Q: The target is a Holliday junction resolvase: MAMRGYYGEKRRINEMRKAGWIGFRLTGTVGDLSYGADVVFLRRNPFNGEIEVRIEQIKFTSKDVYYFDKRARSEWKRLRKLSEKLKIPCYFVVYFKNKGKVVLKVNGEPPKSVRL

The starting binder is an antibody Fv: VH: QVQLQQPGAELVKPGASVKLSCKASGYTFTNSAIHWVKQRPGRGLEWIGRILTKDDETKYNEKFKSKATLTVDKPSSTAYMQLSSLTSEDSAVYYCARYQGVNGVDYTYWGQGTTLTVSS VL: QAVVTQESALTTSPGETVTLTCRSSTGADPDANGVNWVQEKPDHLFTGLIGGSLNRMPGVPARFSGSLIGDKAALTITGAQTEDEAIYFCALFANDQPVFGGGTKLTVL

The two are predicted to dock like this:
């Protein structure tokens, strides 16, 4: 149970590795607590040869809909500020157990909810 | 403003070679990649290959490895694609496109294409 | 060989919301690999719309947005306009190279 976030982050890192991304977990760091960031991904982009960076907050739900509660909205706002400050794209990735995922770019306000 | 200028048309004979040009302006040429794409009516778009303008690294679609050669001339900010041993199957519109990473996002800017006609 | 699948044609009306989709036959993740959306208008005029699956290019109208749902990338036009009538291609990195979909002809009546 305590490893639920760890399992999700590890799954995401493995998934992203298939496309050449290297993920660094931020969970539990001071920077994570300040910025709402779970993983930093790096790769050499195969289309343009540039070093590419993206930062993700990763969520898992067993439900058919993911609602942005107070905690999630706070994480979104902090990650948005980081993205604006560093000019690095930041995302929320929501996995729906045994179904798939939704990837949202962090800008503006979060939606109230998302579903597949 | 990013612009990729290509000649509008080329007429060549079967068996010849042609060198298609793509002159870039409005950005720092060496900070991106130039991709080449073939379009034939009813056959969609086919990726030919790309060249990184910083270090001349190339990557080709296997289908085009023996057909196309990609180069750049950095002083003139011009990319080239040479097509060899031309046949009627090479008659198509050929586009160059700039792929630029900006804050981890790929943006694409397209030339208007060169119509290549291979005809005796 | 990966095939990138798009709807062949869609019809909408001015003011309506329309969504175009893009998917790899081999299940290559459009999120991790990135998807570019481009618009082709008459006289072979290609305009980049979306990069990295989700990111609108500078100067592209706000009615265009990219999304990633399940194994698909999507391009949504919220409040379609008559000038949006065009062919829309996606390109997805698969088999170690960019692969273009067949294109969606969008008609706005």
């Amino acid at each position: 149970m305590a490893m639920r976030g760890y399992y999700g982050e590890k799954r995401r890192i493995n998934e992203m590795r298939k496309a050449g991304w290297i993920g660094f977990r931020l969970t539990g760091t001071v920077g994570d607590l300040s910025y709402g960031a779970d993983v930093v991904f790096l790769r050499r982009n195969p289309f343009n040869g540039e070093i590419e960076v993206r930062i993700e907050q990763i969520k898992f739900t067993s439900k058919d809909v993911y609602y942005f509660d107070k905690r999630a909205r706070s994480e979104w706002k902090r990650l948005r500020k980081l993205s604006e400050k560093l000019k690095i794209p930041c995302y929320f990735v929501v996995y729906f157990k045994n179904k798939g995922k939704v990837v949202l770019k962090v800008n503006g306000e979060p939606p109230k909810s998302v579903r597949l | 403003q990013v612009q990729l200028q290509q000649p509008g048309a080329e007429l060549v004979k079967p068996g010849a070679s042609v060198k298609l040009s793509c002159k870039a302006s409005g950005y720092t040429f060496t900070n991106s990649a130039i991709h080449w794409v073939k379009q034939r009516p009813g056959r969609g778009l086919e990726w030919i290959g790309r060249i990184l303008t910083k270090d001349d690294e190339t990557k080709y679609n296997e289908k085009f490895k023996s057909k196309a050669t990609l180069t750049v001339d950095k002083p003139s900010s011009t990319a080239y694609m040479q097509l060899s041993s031309l046949t009627s199957e090479d008659s198509a519109v050929y586009y160059c496109a700039r792929y630029q990473g900006v804050n981890g996002v790929d943006y694409t800017y397209w030339g208007q294409g060169t119509t290549l006609t291979v005809s005796s | 060989q990966a095939v990138v699948t798009q709807e062949s044609a869609l019809t909408t009306s001015p003011g309506e919301t329309v969504t175009l989709t893009c998917r790899s036959s081999t299940g290559a993740d459009p999120d991790a690999n990135g998807v570019n959306w481009v618009q082709e208008k008459p006289d072979h005029l290609f305009t980049g719309l979306i990069g990295g699956s989700l990111n609108r290019m500078p100067g592209v109208p706000a009615r265009f947005s990219g999304s990633l749902i399940g194994d698909k990338a999507a391009l949504t036009i919220t409040g379609a306009q008559t000038e949006d009538e065009a062919i829309y291609f996606c390109a997805l990195f698969a088999n170690d190279q960019p692969v273009f979909g067949g294109g969606t002809k969008l008609t706005v009546l």

Where do they meet?

A: The heavy chain (HC) and light chain (LC) surround the target's Pro46–Phe47–Asn48 loop, with LC also reaching a neighbouring helix and strands. Numbering is sequential along each chain, and residues without HC or LC belong to the target. All structures and binding outcomes here are computed, not measured.

Q: LC Asn33 grazes Ala19, Arg43 and Phe47, while LC Leu54 rests on Tyr91 and Lys105. Would LC Asn33Tyr/Leu54Tyr strengthen binding?

A: Yes, it is predicted to, and this mutant becomes the incumbent, the design to beat. LC Tyr33 lies against Lys18 and Ala19, hydrogen-bonding to the Lys18 backbone and, through its own backbone, to Arg43. LC Tyr54 covers Tyr91 and Val103. Either ring may help by burying more surface.

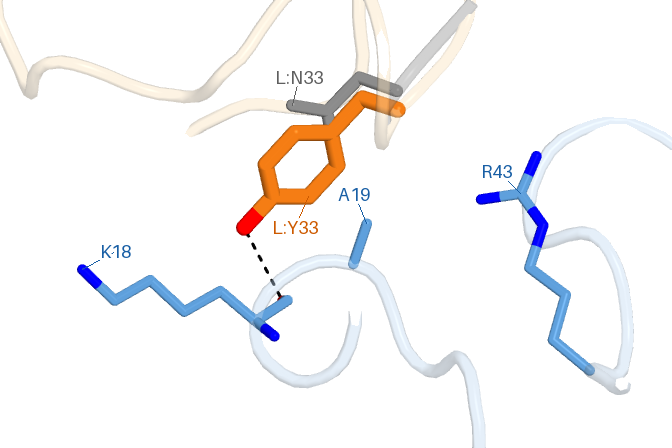
LC Asn33Tyr beside Lys18, Ala19 and Arg43, with the old side chain gray, the new orange and the target's residues blue. These views use one predicted model apiece and draw its polar contacts as dashes; the description keeps to bonds found in a majority of the models.

Q: LC Tyr33 holds that helix, and LC Phe93 contacts Pro46 and Phe47. Does LC Tyr33Asp/Phe93Trp compromise binding?

A: Yes, severely, in the prediction. LC Asp33 trades the helix contacts for a salt bridge with Arg43, while LC Trp93 keeps the same partners. Burying a charge or fitting a larger ring may be costly.

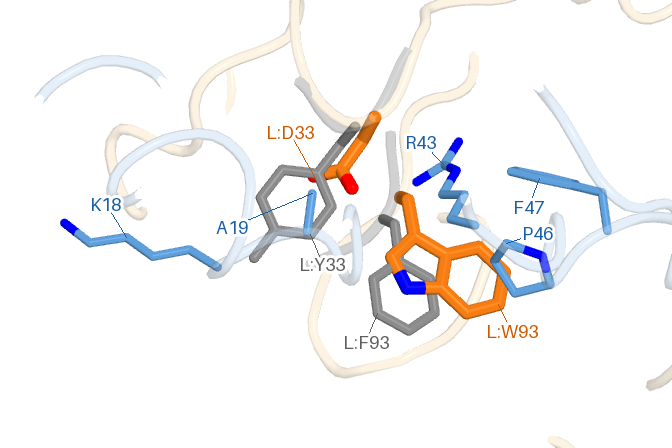
LC Tyr33Asp/Phe93Trp with Lys18, Ala19, Arg43, Pro46 and Phe47.

Q: I only want improvements. Does LC Tyr33Gly/Tyr54Phe qualify, changing the rings on the helix and on Tyr91 and Val103?

A: It doesn't; predicted binding is about flat. LC Gly33 hardly reaches the target, and LC Phe54 adds Lys105. Either the helix contacts matter little or gains elsewhere offset their loss.

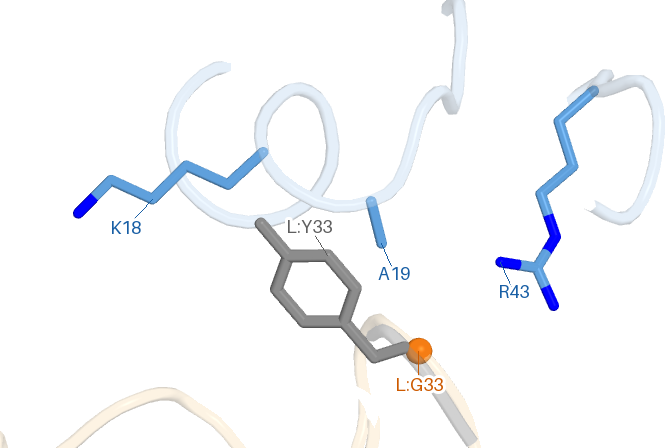
LC Tyr33Gly near Lys18, Ala19 and Arg43.

Q: HC Leu52 touches Gly49, and HC Gly101 skims Asn48 and Glu50. Is HC Leu52Phe/Gly101Leu bad news?

A: No, the prediction is good news, and it becomes the incumbent. HC Phe52 spans Asn48 and Gly49, while HC Leu101 lies along Glu50 and Glu52. Together they probably fill spare room, since even glutamates offer carbon stems to lean on.

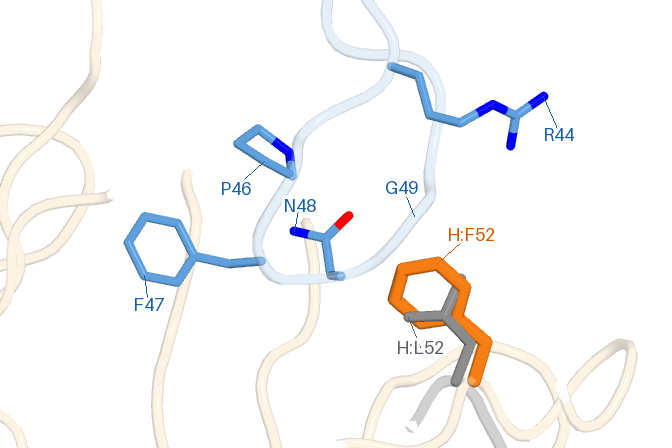
HC Leu52Phe with Arg44, Pro46, Phe47, Asn48 and Gly49.

Q: HC Leu101 sits on those glutamates, and LC Asp31 forms salt bridges with Arg12, Arg54 and Lys101. Would HC Leu101His with LC Asp31Gly bind more strongly?

A: No, it is predicted to weaken greatly. HC His101 contacts Asn48 and Glu50, and LC Gly31 loses the salt bridges. Leaving that basic cluster without its central acid is a plausible cause, though not isolated.

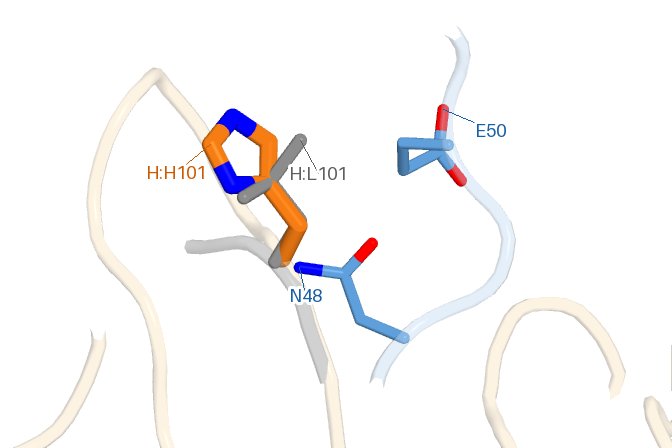
HC Leu101His near Asn48 and Glu50, with the old binder laid onto the new pose.

Q: HC Phe52 covers Asn48 and Gly49, and HC Asp106 hydrogen-bonds to Asn48. Does HC Phe52Ile/Asp106Glu compromise binding?

A: Yes, the modelled loss is large. HC Ile52 keeps only Asn48, while HC Glu106 loses the hydrogen bond and sits near Glu52. Poorer packing and charge repulsion could both contribute.

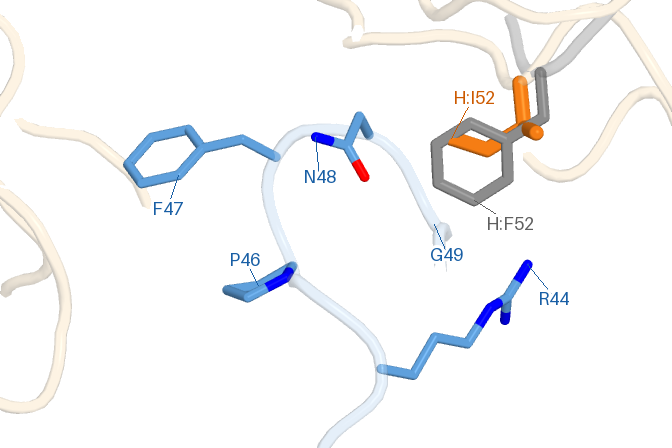
HC Phe52Ile with Arg44, Pro46, Phe47, Asn48 and Gly49.

Q: HC Thr28 has no stable contact, and HC Asn31 brushes Glu50. Does HC Thr28Ile/Asn31Lys qualify as an improvement?

A: No, expected binding is essentially level. HC Ile28 stays clear and HC Lys31 only brushes Glu50, so both seem too peripheral to matter.

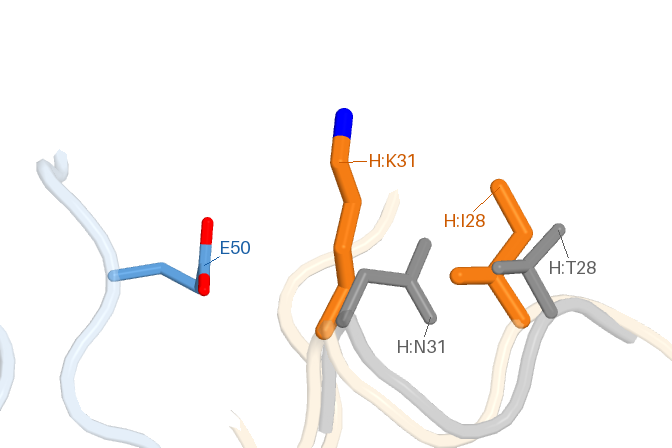
HC Thr28Ile/Asn31Lys with Glu50.

Q: HC Ser32 grazes Asn48, and HC Lys54 grazes Glu50. Is HC Ser32Ala/Lys54Arg bad news?

A: Neither good nor bad, by prediction. HC Ala32 makes no lasting contact. HC Arg54 pairs with Glu50 but approaches Arg44, so attraction and repulsion may cancel.

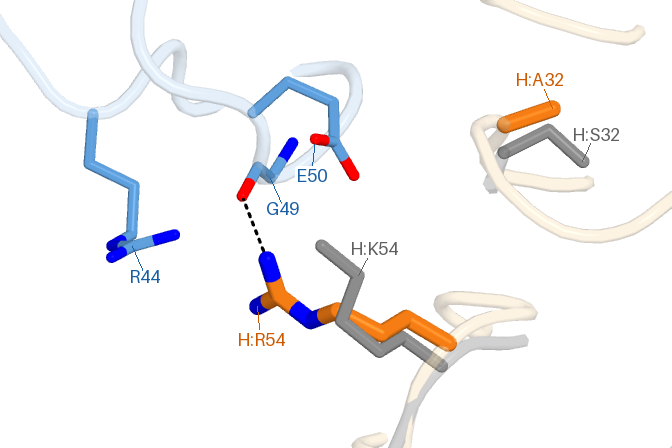
HC Ser32Ala/Lys54Arg with Arg44, Gly49 and Glu50.

Q: HC Asp106 bonds to Asn48, and LC Tyr54 covers Tyr91 and Val103. Would HC Asp106Gly with LC Tyr54Phe strengthen binding?

A: No, it is predicted to weaken instead. HC Gly106 loses contact, while LC Phe54 adds Lys105. That phenylalanine also appears in a neutral mutant, so the missing hydrogen bond is the likelier cause.

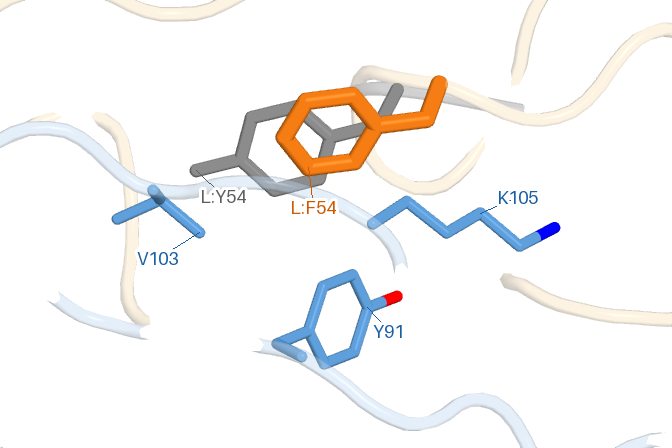
LC Tyr54Phe against Tyr91, Val103 and Lys105.

Q: HC Leu101 lies on Glu50 and Glu52, and LC Tyr33 touches Lys18, Ala19 and Arg43. Does HC Leu101Phe with LC Tyr33Asn compromise binding?

A: Yes, heavily, in the model. HC Phe101 swaps Glu52 for Asn48, LC Asn33 loses Lys18, and LC Asp31 releases Lys101. The new ring may fit poorly and shift the pose.

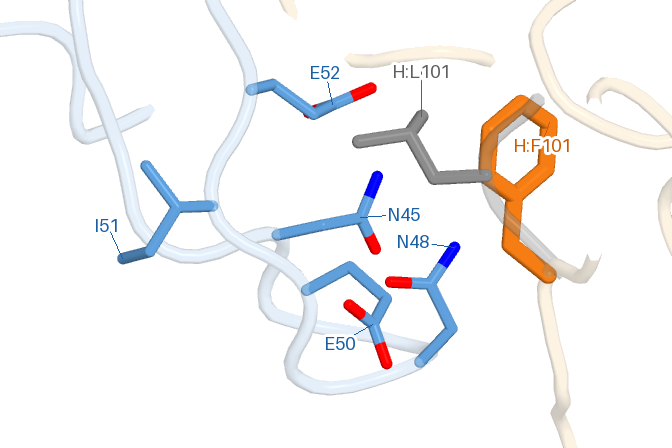
HC Leu101Phe with Asn45, Asn48, Glu50, Ile51 and Glu52.

Q: HC Tyr99 presses on Phe47 and Asn48, and LC Tyr33 on the helix. Does HC Tyr99Pro with LC Tyr33Asn qualify?

A: It doesn't; predicted binding falls sharply. HC Pro99 keeps both partners, but LC Asn33 holds only Arg43, and HC Leu101 and HC Asn103 lose their contacts. Proline's constrained backbone may distort CDR-H3.

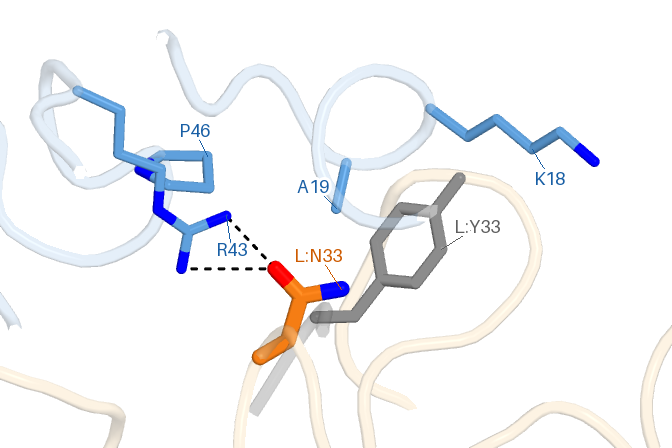
LC Tyr33Asn with Lys18, Ala19, Arg43 and Pro46.

Q: HC Leu101 contacts the two glutamates, and LC Tyr54 contacts Tyr91 and Val103. Is HC Leu101Arg with LC Tyr54Met bad news?

A: Yes, the prediction is very bad news. Both replacements keep their partners, so local contacts explain little. HC Arg101 forms no salt bridge despite its acidic neighbours, and LC Asp31 loses its bridge to Lys101.

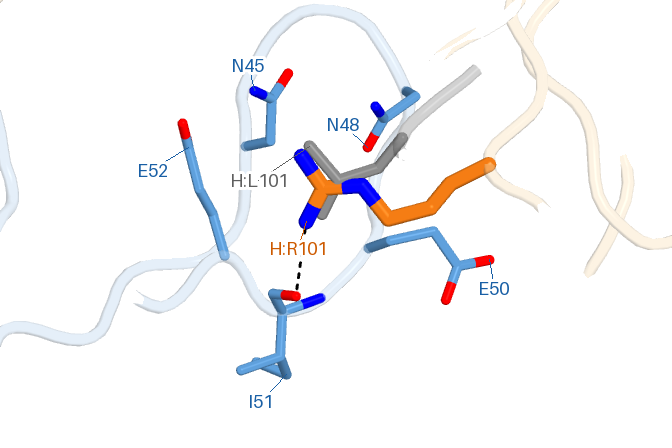
HC Leu101Arg with Asn45, Asn48, Glu50, Ile51 and Glu52.

Q: HC Lys54 skims Glu50, and HC Tyr107 has no stable contact. Would HC Lys54Arg/Tyr107Asp strengthen binding?

A: Yes, predicted binding rises, making this the incumbent. Neither new residue holds the target, but HC Leu101 gains Asn48, HC Val105 gains Pro89, and HC Asp106 hydrogen-bonds to Asn45. The benefit may be indirect, through a reseated CDR-H3.

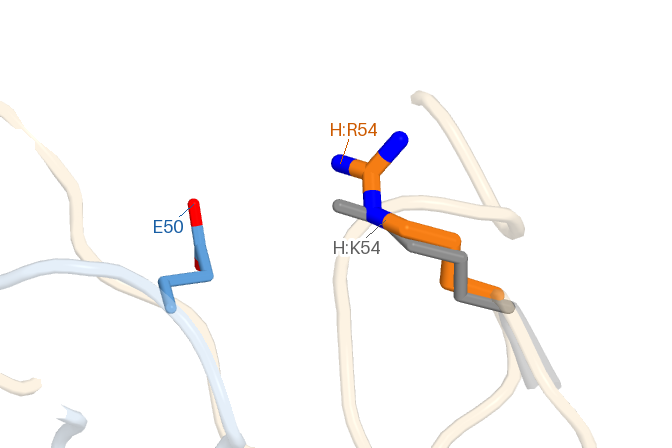
HC Lys54Arg with Glu50.

Q: HC Leu101 now contacts Asn48, Glu50 and Glu52, while LC Asp29 pairs with Lys101 near Glu15. Does HC Leu101Asn with LC Asp29Met compromise binding?

A: Yes, the computed drop is steep. HC Asn101 keeps only Glu50, and LC Met29 rests on Glu15 without the salt bridge. Any relief from repulsion seems outweighed by lost packing and charge pairing.

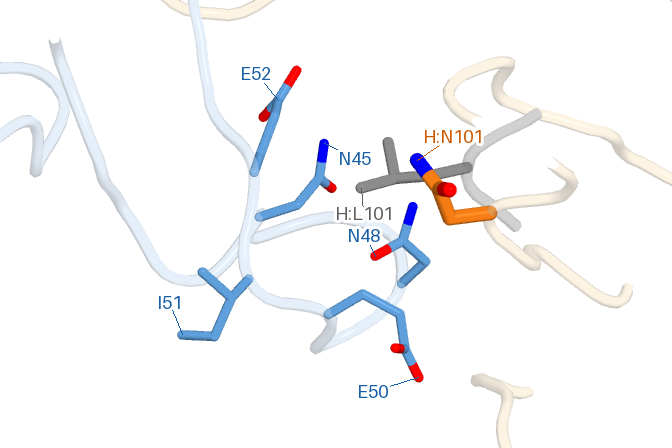
HC Leu101Asn with Asn45, Asn48, Glu50, Ile51 and Glu52.

Q: HC Gly104 grazes Glu52, Val53, Lys87 and Pro89, and LC Asn36 grazes Phe47. Does HC Gly104Glu with LC Asn36Arg qualify?

A: No, expected binding goes far down. HC Glu104 meets Lys87 and LC Arg36 meets Phe47, but HC Leu101 loses Asn48 and HC Val105 loses Pro89. Long, charged side chains may crowd these spaces.

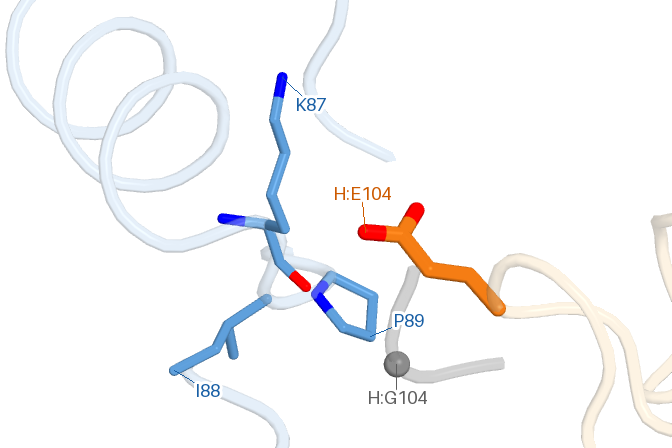
HC Gly104Glu beside Lys87, Ile88 and Pro89.

Q: HC Asn31 brushes Glu50, and HC Leu101 lies along Asn48, Glu50 and Glu52. Is HC Asn31Ser/Leu101Lys bad news?

A: Yes, it is predicted to be much weaker. HC Ser31 still brushes Glu50, while HC Lys101 scarcely touches the leucine's partners. Since HC position 31 tolerates lysine in an earlier mutant, losing the leucine is the likelier cause.

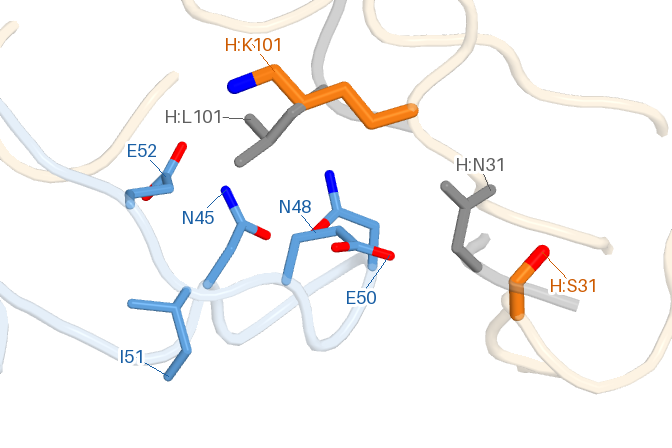
HC Asn31Ser/Leu101Lys with Asn45, Asn48, Glu50, Ile51 and Glu52.

Q: LC Tyr54 covers Tyr91 and Val103, and LC Ala91 skims Phe47. Would LC Tyr54Trp/Ala91Tyr strengthen binding?

A: No, modelled binding weakens greatly. LC Trp54 adds Lys105 and LC Tyr91 presses on Phe47, but LC Asp31 loses Lys101 and LC Ala32 loses Met16. The extra bulk may displace CDR-L1.

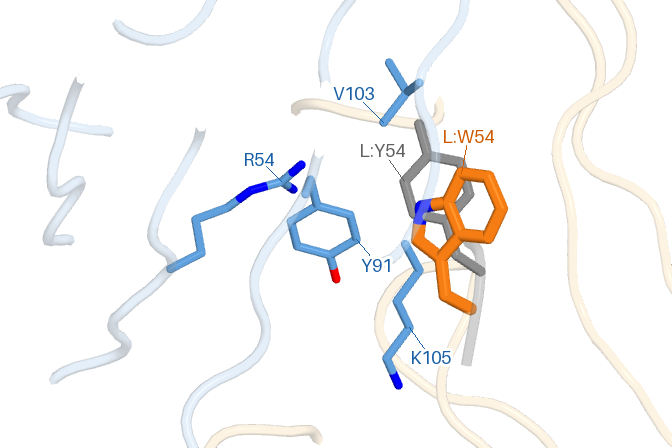
LC Tyr54Trp with Arg54, Tyr91, Val103 and Lys105.

Q: Which design is best overall?

A: The one carrying HC Leu52Phe/Lys54Arg/Gly101Leu/Tyr107Asp and LC Asn33Tyr/Leu54Tyr. It is predicted to bind far better than the start, with a confidently modelled interface: VH: QVQLQQPGAELVKPGASVKLSCKASGYTFTNSAIHWVKQRPGRGLEWIGRIFTRDDETKYNEKFKSKATLTVDKPSSTAYMQLSSLTSEDSAVYYCARYQLVNGVDDTYWGQGTTLTVSS VL: QAVVTQESALTTSPGETVTLTCRSSTGADPDAYGVNWVQEKPDHLFTGLIGGSYNRMPGVPARFSGSLIGDKAALTITGAQTEDEAIYFCALFANDQPVFGGGTKLTVL

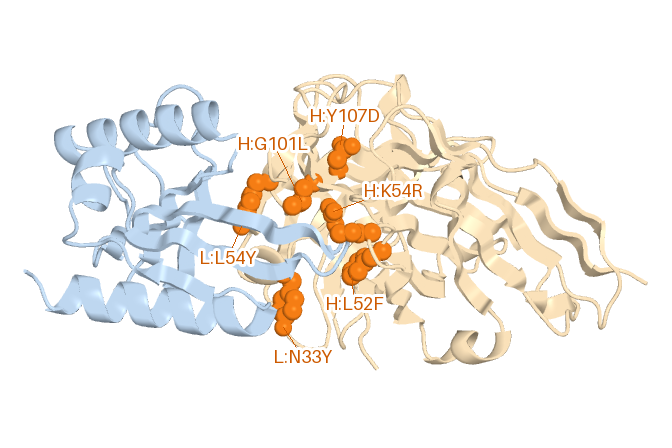
The final complex, with the target pale blue, the binder pale orange and side chains that differ from the start as orange spheres.

Q: What does this target want from a binder?

A: The predictions favor enclosing Phe47 with HC His35, HC Tyr99, LC Phe93 and LC Pro98. Beside it, they favor an aromatic at HC 52, leucine at HC 101, and a short hydrogen-bonding aspartate at HC 106 for Asn45 and Asn48.

Acids suit the basic patches: LC Asp31 faces Arg12, Arg54 and Lys101, LC Asp29 shares Lys101, and HC Asp55 and HC Glu57 meet Arg44. Tyrosine, or perhaps phenylalanine, fits LC 54 over Tyr91 and Val103, while LC Tyr33 looks less essential.

The predictions disfavor polar, charged or aromatic replacements for HC Leu101, proline at HC 99, stripping the CDR-L1 acids, and extra bulk at HC 104 or around Phe47. Every mutation comes paired with another, so these individual preferences remain inferences.